Side-chain replacements in a minibinder against the thioesterase YbgC

The target was the bacterial acyl-CoA thioester hydrolase YbgC: MYTTRIYYQDTDAGGVVYFANYLKFFEKSWFEYLFSIGISIPEWERQDTYIIIRNVTLELLEKLRYGDIIQVITSITEVRNAYFILSHTVNKDGKTITKGETKMVCINGKGKPKRIPEEFKEHLLANTAPVSRQPL

The starting binder had 66 residues: GKLTLDERIVKAALKAEEEFNREFRRLLGEVPAPKHANIEDKGDWVFIEAEARGYTIKKHKPIPKN

The site on the target combined a strand, running from I52 to L60, with a neighbouring helix bearing F19, A20, L23, K24 and E27. Loops supplied Y18 just before the helix and L61 to K63 just after the strand. The binder paired its first strand with the target strand through backbone hydrogen bonds and laid its own helix against the target helix.

All structures and binding outcomes here were computed, not measured. Each mutant was made from, and compared with, the best design up to that point, called the parent sequence.

1. E17L versus the parent sequence: predicted binding was far weaker. In the binder helix, E17 had rested against target Y18 and F19 and hydrogen-bonded to the backbone of F19 and A20. The mutant could not be placed on the target reliably. Backbone NH groups at the start of a helix lack partners within that helix, and leucine's inability to satisfy them was a likely cause of the loss.

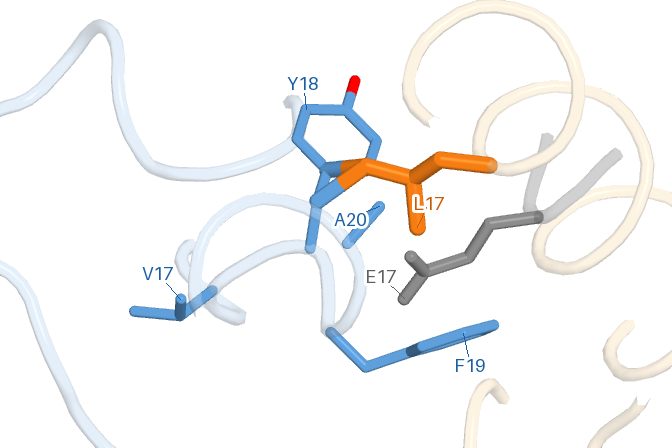
E17L is shown with the old side chain in gray, the new one in orange, and target V17, Y18, F19 and A20 in blue. These views use one predicted model apiece and draw its polar contacts as dashes; the text counts only contacts that most of the models share.

2. Predicted affinity after E17W and P34L stood far below that of the parent sequence. The replacements removed both the glutamate that bonded to the target backbone and a loop proline that lay against target L60, and no dependable model of the complex emerged. Bulky tryptophan is no substitute for a hydrogen-bond acceptor, so position 17 was a plausible cause, although the two effects were not separated.

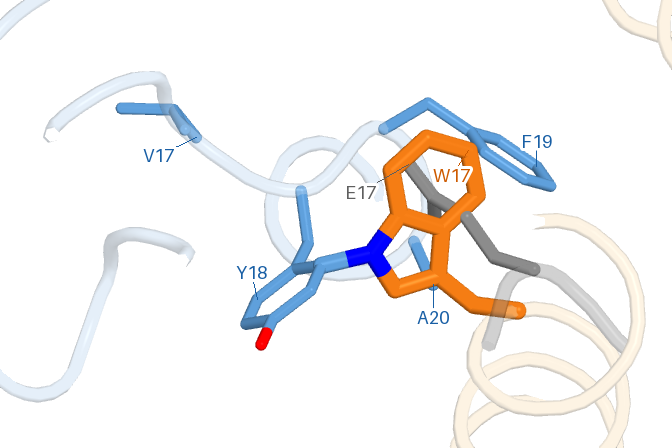
Binder replacement E17W is shown beside target V17, Y18, F19 and A20.

3. Where A37L was made, the binder's modelled affinity was preserved. In the first binder strand, A37 had touched target F19 and L58 while pairing with the L58 backbone. Leucine kept these contacts and also reached target L60. Near the binder's N terminus, T4 gained contacts with target W30 and I51, L5 moved from target I52 to L23, and D6 left target E27 and I53. These changes brought no net benefit, and the parent was retained.

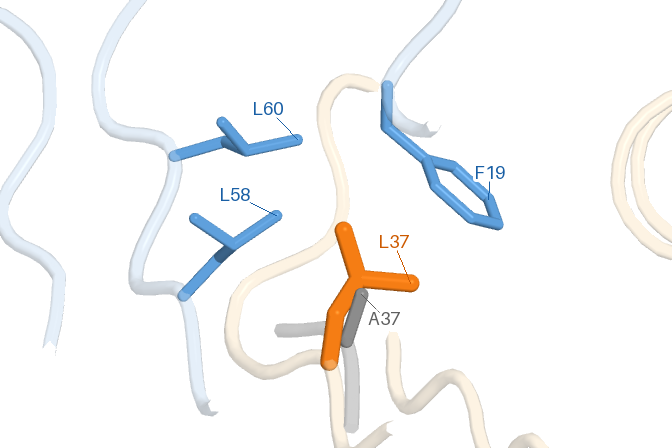
A37L is shown with target F19, L58 and L60.

4. The next replacement was A37V. Relative to the parent sequence, computed affinity was raised. Valine touched the same target residues as alanine, F19 and L58, and kept the backbone pairing. The N-terminal contacts shifted just as they had with leucine, so contacts alone did not explain the gain. Valine is beta-branched and favors strands more than alanine or leucine does, which may have steadied the paired segment. This mutant became the parent sequence.

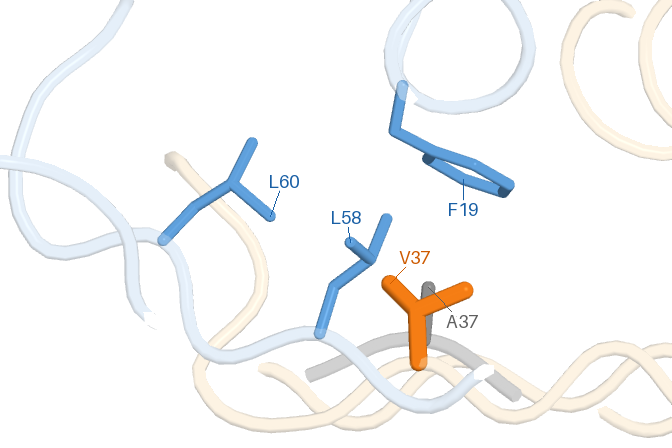
A37V is shown with target F19, L58 and L60.

5. Bearing I39V, the binder was predicted to hold the target with about the same strength. Further along the binder strand, I39 had contacted target F19 and L23. The smaller valine lost F19 but kept L23 and the backbone pairing with target V56. Isoleucine's extra methyl group therefore seemed to contribute little, and the parent was unchanged.

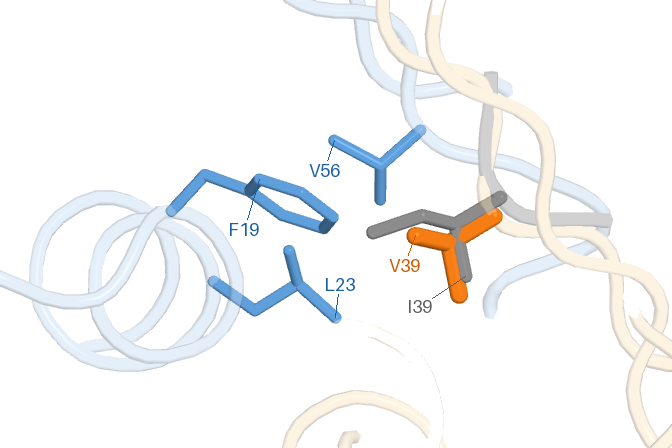
I39V appears alongside target F19, L23 and V56.

6. E17D with E40D versus the parent sequence: modelled binding was much weaker. Binder E17 had bonded to the backbone of target F19 and A20, while E40, in the first strand, had leaned on target N55. The mutant gave no trustworthy bound arrangement. Both replacements conserved charge, so negative charge alone was evidently insufficient. Aspartate may have presented its carboxylate poorly at position 17, but a contribution from E40D could not be excluded.

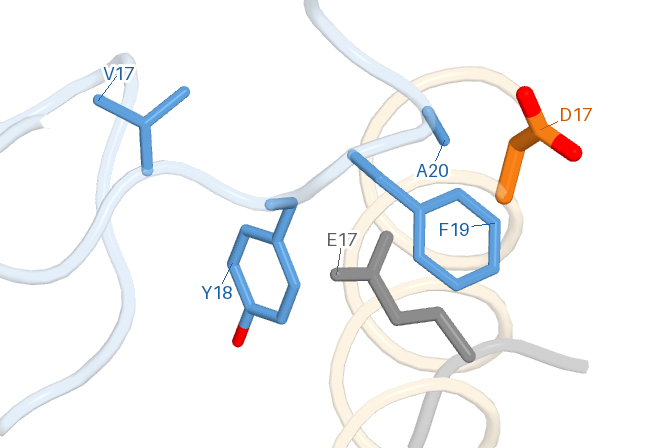
E17D is laid onto the earlier design's pose, beside target V17, Y18, F19 and A20.

7. Computed affinity after V31Y stood below that of the parent sequence. In the loop following the binder helix, the backbone of V31 had hydrogen-bonded to target K63. Tyrosine lost this bond and only grazed target D12 and K63. Binder P34 and H36 gained contacts with target F19 and E59, respectively, but these apparently did not compensate for a large ring that found little to rest on. Valine was kept.

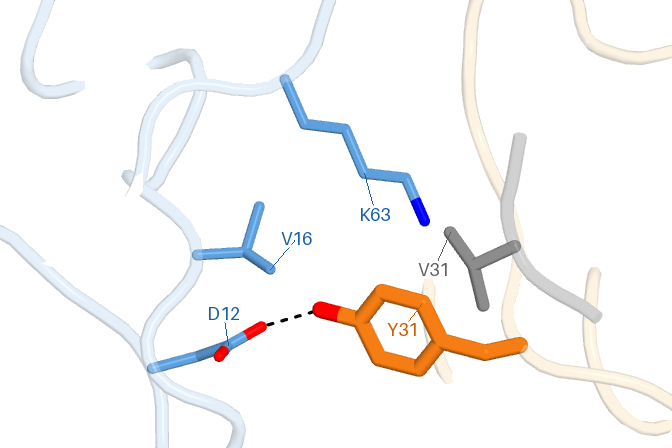
V31Y is drawn with target D12, V16 and K63.

8. Where A33L was made, predicted affinity held steady. Alanine in this binder loop had touched target L60, whereas leucine extended along L60, L61, E62 and K63. The binder's N-terminal contacts also reverted to their starting pattern. Wider contact with a partly charged loop may have buried little nonpolar surface, and the replacement was not carried forward.

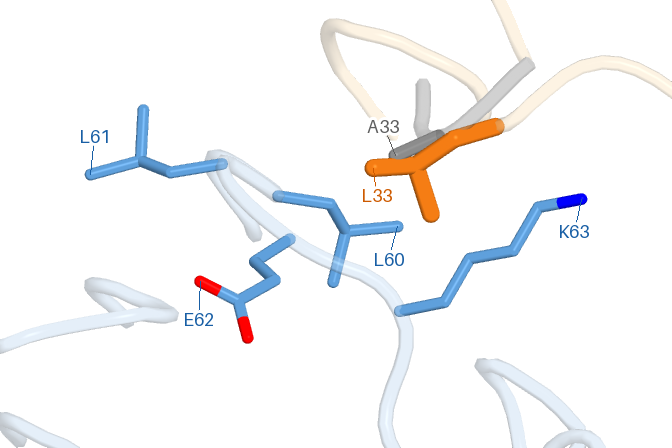
A33L is shown with target L60, L61, E62 and K63.

9. The next mutant carried D41I. Relative to the parent sequence, expected affinity was neither raised nor lowered. Position 41, in the first binder strand, paired with the backbone of target R54 both before and after. Isoleucine added contact with target I53, while target F19 gained binder P34 as a neighbour and lost I39. The backbone pairing, available to either residue, probably mattered more than the side chain. The parent stayed as it was.

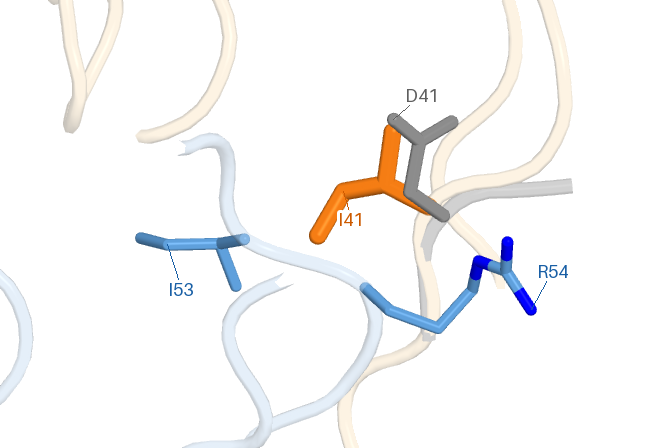
D41I is shown beside target I53 and R54.

10. Bearing P34K and D41I together, the binder was predicted to bind more strongly. Loop residue P34 had contacted target L60 and paired with its backbone; lysine lay against target L61 instead. I41 again reached target I53, while binder V31, N38 and I39 lost contacts with target K63, T57 and F19, respectively. Since D41I alone had been neutral, the gain pointed to P34K, by itself or in concert with I41. Removing the rigid proline may have let the loop settle more favorably. Both replacements entered the parent sequence.

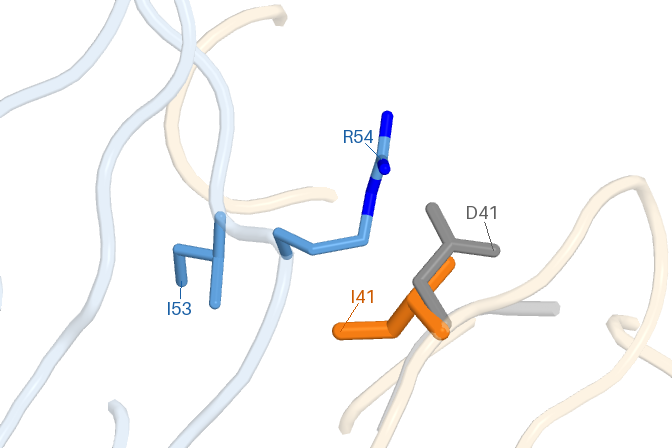
D41I, one of this mutant's replacements, is shown beside target I53 and R54.

11. L3Y versus the parent sequence: predicted binding was equivalent. In the binder's N-terminal loop, L3 had made no persistent contact with the target. Tyrosine reached target Y50, but an aromatic contact made from a potentially mobile chain end may have been worth little. The replacement was not kept.

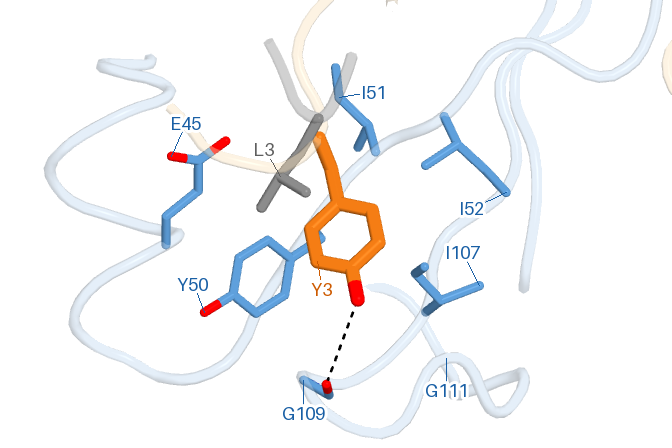
L3Y is drawn with target residues including Y50, I51 and I52.

12. Modelled affinity after L14I stood level with that of the parent sequence. From the binder helix, L14 had covered target Y18 and A20; isoleucine touched only Y18. Meanwhile, binder E18 gained packing and a hydrogen bond with target Y18, and V31 recovered its backbone bond to target K63. The gains and the loss may have balanced, and leucine remained.

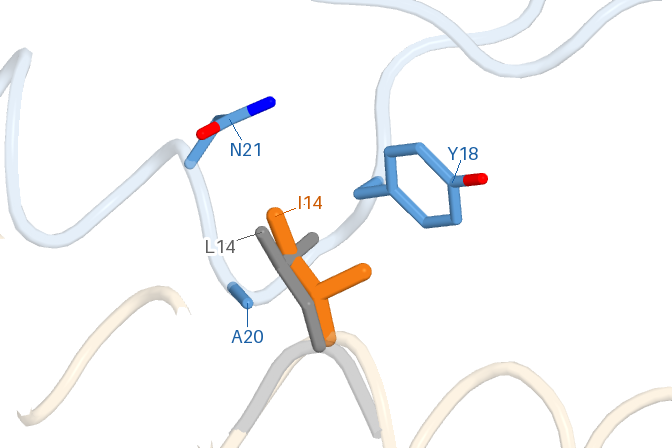
L14I appears with target Y18, A20 and N21.

13. Where E7D and E17L were made, computed affinity fell steeply. Position 7 of the binder helix had no lasting target contact with either side chain. L17 still lay against target Y18 and F19, but the hydrogen bonds to the F19 and A20 backbone were gone. Elsewhere, binder V10 gained target A20 and K35 lost target F19. Together with the result for E17L alone, this suggested that nonpolar packing could not replace hydrogen bonding here. Neither replacement was retained.

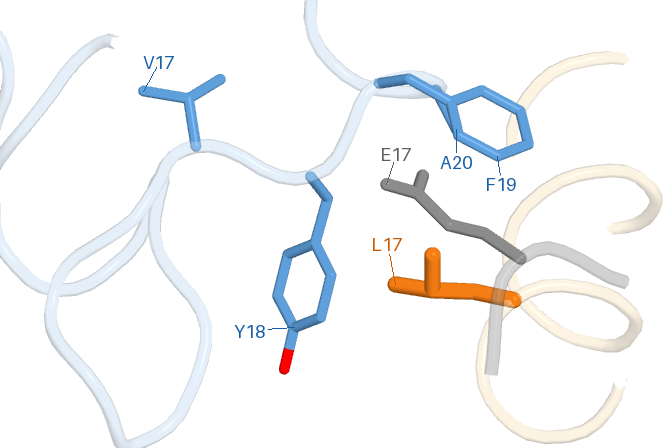
E17L, one of this mutant's replacements, is shown with target V17, Y18, F19 and A20.

14. The next replacement was I9V. Relative to the parent sequence, predicted affinity was essentially unaltered. I9, in the binder helix, had merely brushed target L23, and valine made no consistent contact at all. So marginal a contact presumably cost little to lose, and the parent was unchanged.

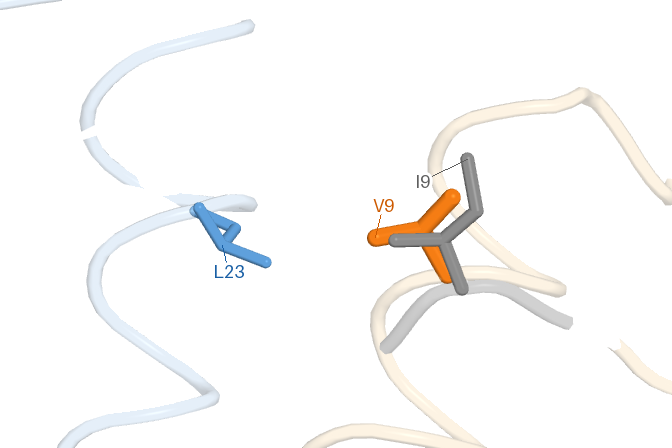
I9V is shown with target L23.

15. Bearing D6L, the binder was expected to bind the target more strongly. D6, early in the binder helix, had no stable target contact in the parent, and in some earlier models it had sat near the like-charged target E27. Leucine packed against target L23, E27 and I53. The gain probably came from covering this largely nonpolar patch between helix and strand, perhaps helped by removal of the negative charge. D6L joined the parent sequence.

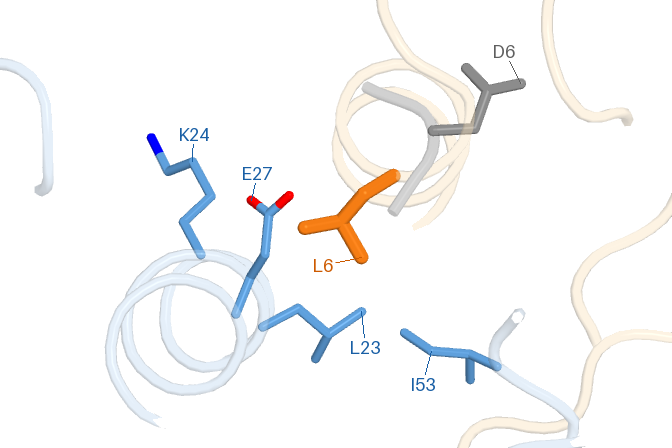
D6L is drawn with target L23, K24, E27 and I53.

16. K35L versus the parent sequence: computed binding was equivalent. At the start of the binder strand, both residues lay against target F19 and L60 and paired with the L60 backbone. The mutant also regained the bond from binder V31 to target K63. Lysine seemed to act through its hydrocarbon stem, which leucine could imitate, and K35 was left in place.

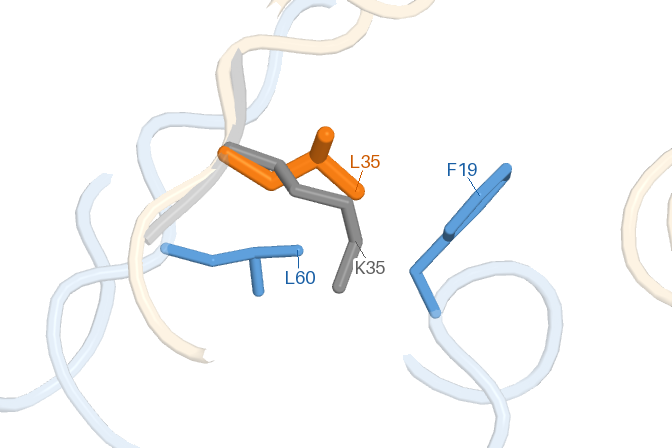
K35L is shown beside target F19 and L60.

17. Predicted affinity after N38S stood level with that of the parent sequence. N38, in the binder strand, had hydrogen-bonded to target N55, whereas serine only skimmed N55, V56 and T57. Polar side chains can often exchange such a bond for one with water at little cost, which may explain the tolerance. Asparagine was retained.

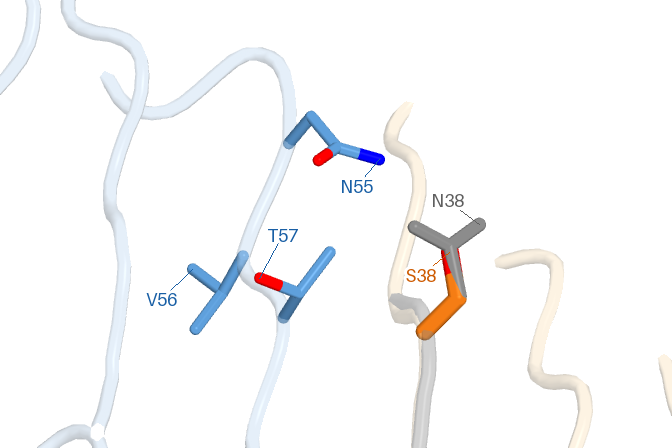
N38S appears with target N55, V56 and T57.

18. Where I41S was made, modelled affinity was preserved. Serine gave up the packing of binder I41 against target I53 and R54, but kept the strand pairing with R54 and added a hydrogen bond from its own backbone to that residue. As with D41I, side-chain identity appeared to matter little here. The parent kept I41.

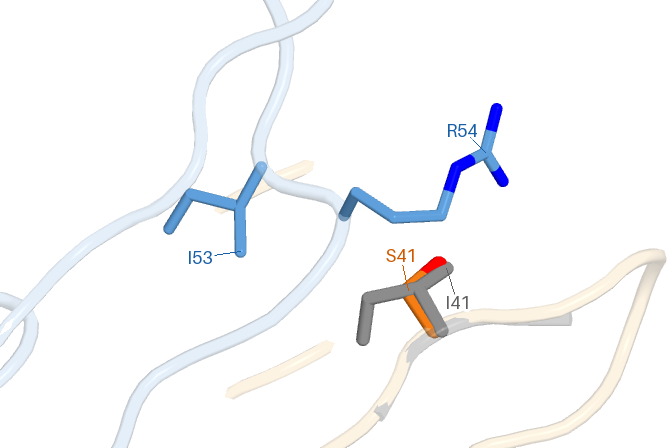
I41S is shown beside target I53 and R54.

19. The next mutant combined E17S and K35Y. Relative to the parent sequence, predicted affinity was neither raised nor lowered. S17 touched target Y18 and F19 and kept the hydrogen bond to the A20 backbone, though not that to F19. Y35 preserved lysine's contacts with target F19 and L60. Binder N21 gained a hydrogen bond, and R25 a salt bridge, with target D12, while binder L6 moved from target L23 to W30. The serine hydroxyl may have partly filled glutamate's role, but Y35 or the new contacts could have masked a loss. The parent was retained.

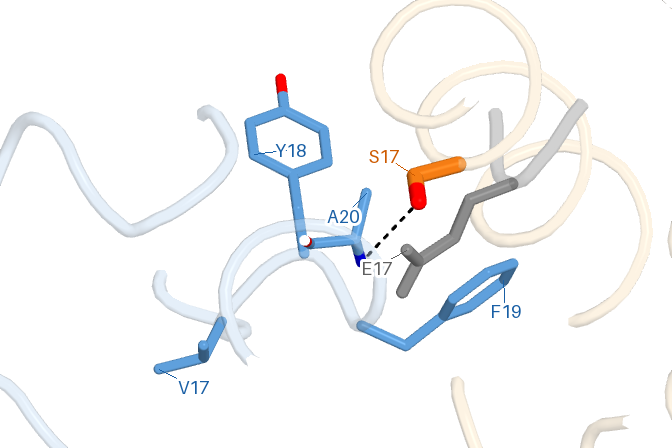
E17S is shown with target V17, Y18, F19 and A20.

The best design overall was mutant 15, which carried D6L, P34K, A37V and D41I. Its interface was modelled with confidence, and it was predicted to bind far more strongly than the starting binder.

Its sequence was: GKLTLLERIVKAALKAEEEFNREFRRLLGEVPAKKHVNIEIKGDWVFIEAEARGYTIKKHKPIPKN

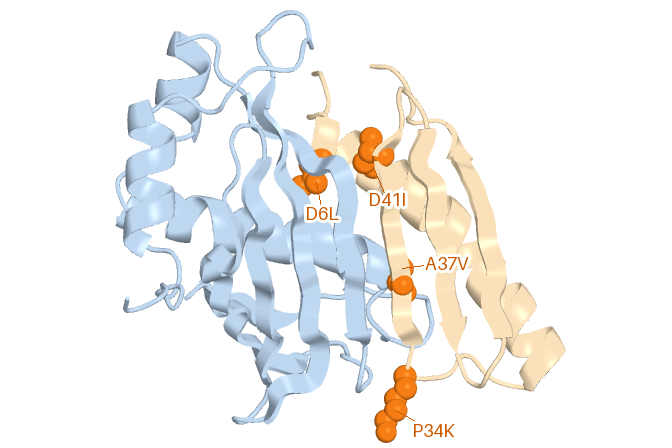
The whole final complex is shown with the target in pale blue, the binder in pale orange, and side chains that differ from the start as orange spheres.

Against this target, the predictions favored a hydrogen-bond acceptor at binder position 17, directed at the backbone of target F19 and A20. Glutamate was the best-supported choice, and serine was tolerated in company with Y35. They also favored a nonpolar face on the binder helix, with leucine at position 6 against target L23, E27 and I53. Binder L5, V10, L14 and F20 completed that face, although of these only L14 was varied.

Along the target strand, the favored design paired its backbone through positions 35, 37, 39 and 41. Valine did better than alanine or leucine at 37, and in the preceding loop lysine did better than proline at 34 when I41 was present. Positions 35 and 39 accepted other side chains with nonpolar surface, while 38 and 41 tolerated serine. The choices to avoid were leucine at 17, tyrosine at 31 and aspartate at 6, and probably tryptophan or aspartate at 17, which were tried only in double mutants. Extra contact at the margins, as at positions 3 and 33, did not by itself raise predicted affinity.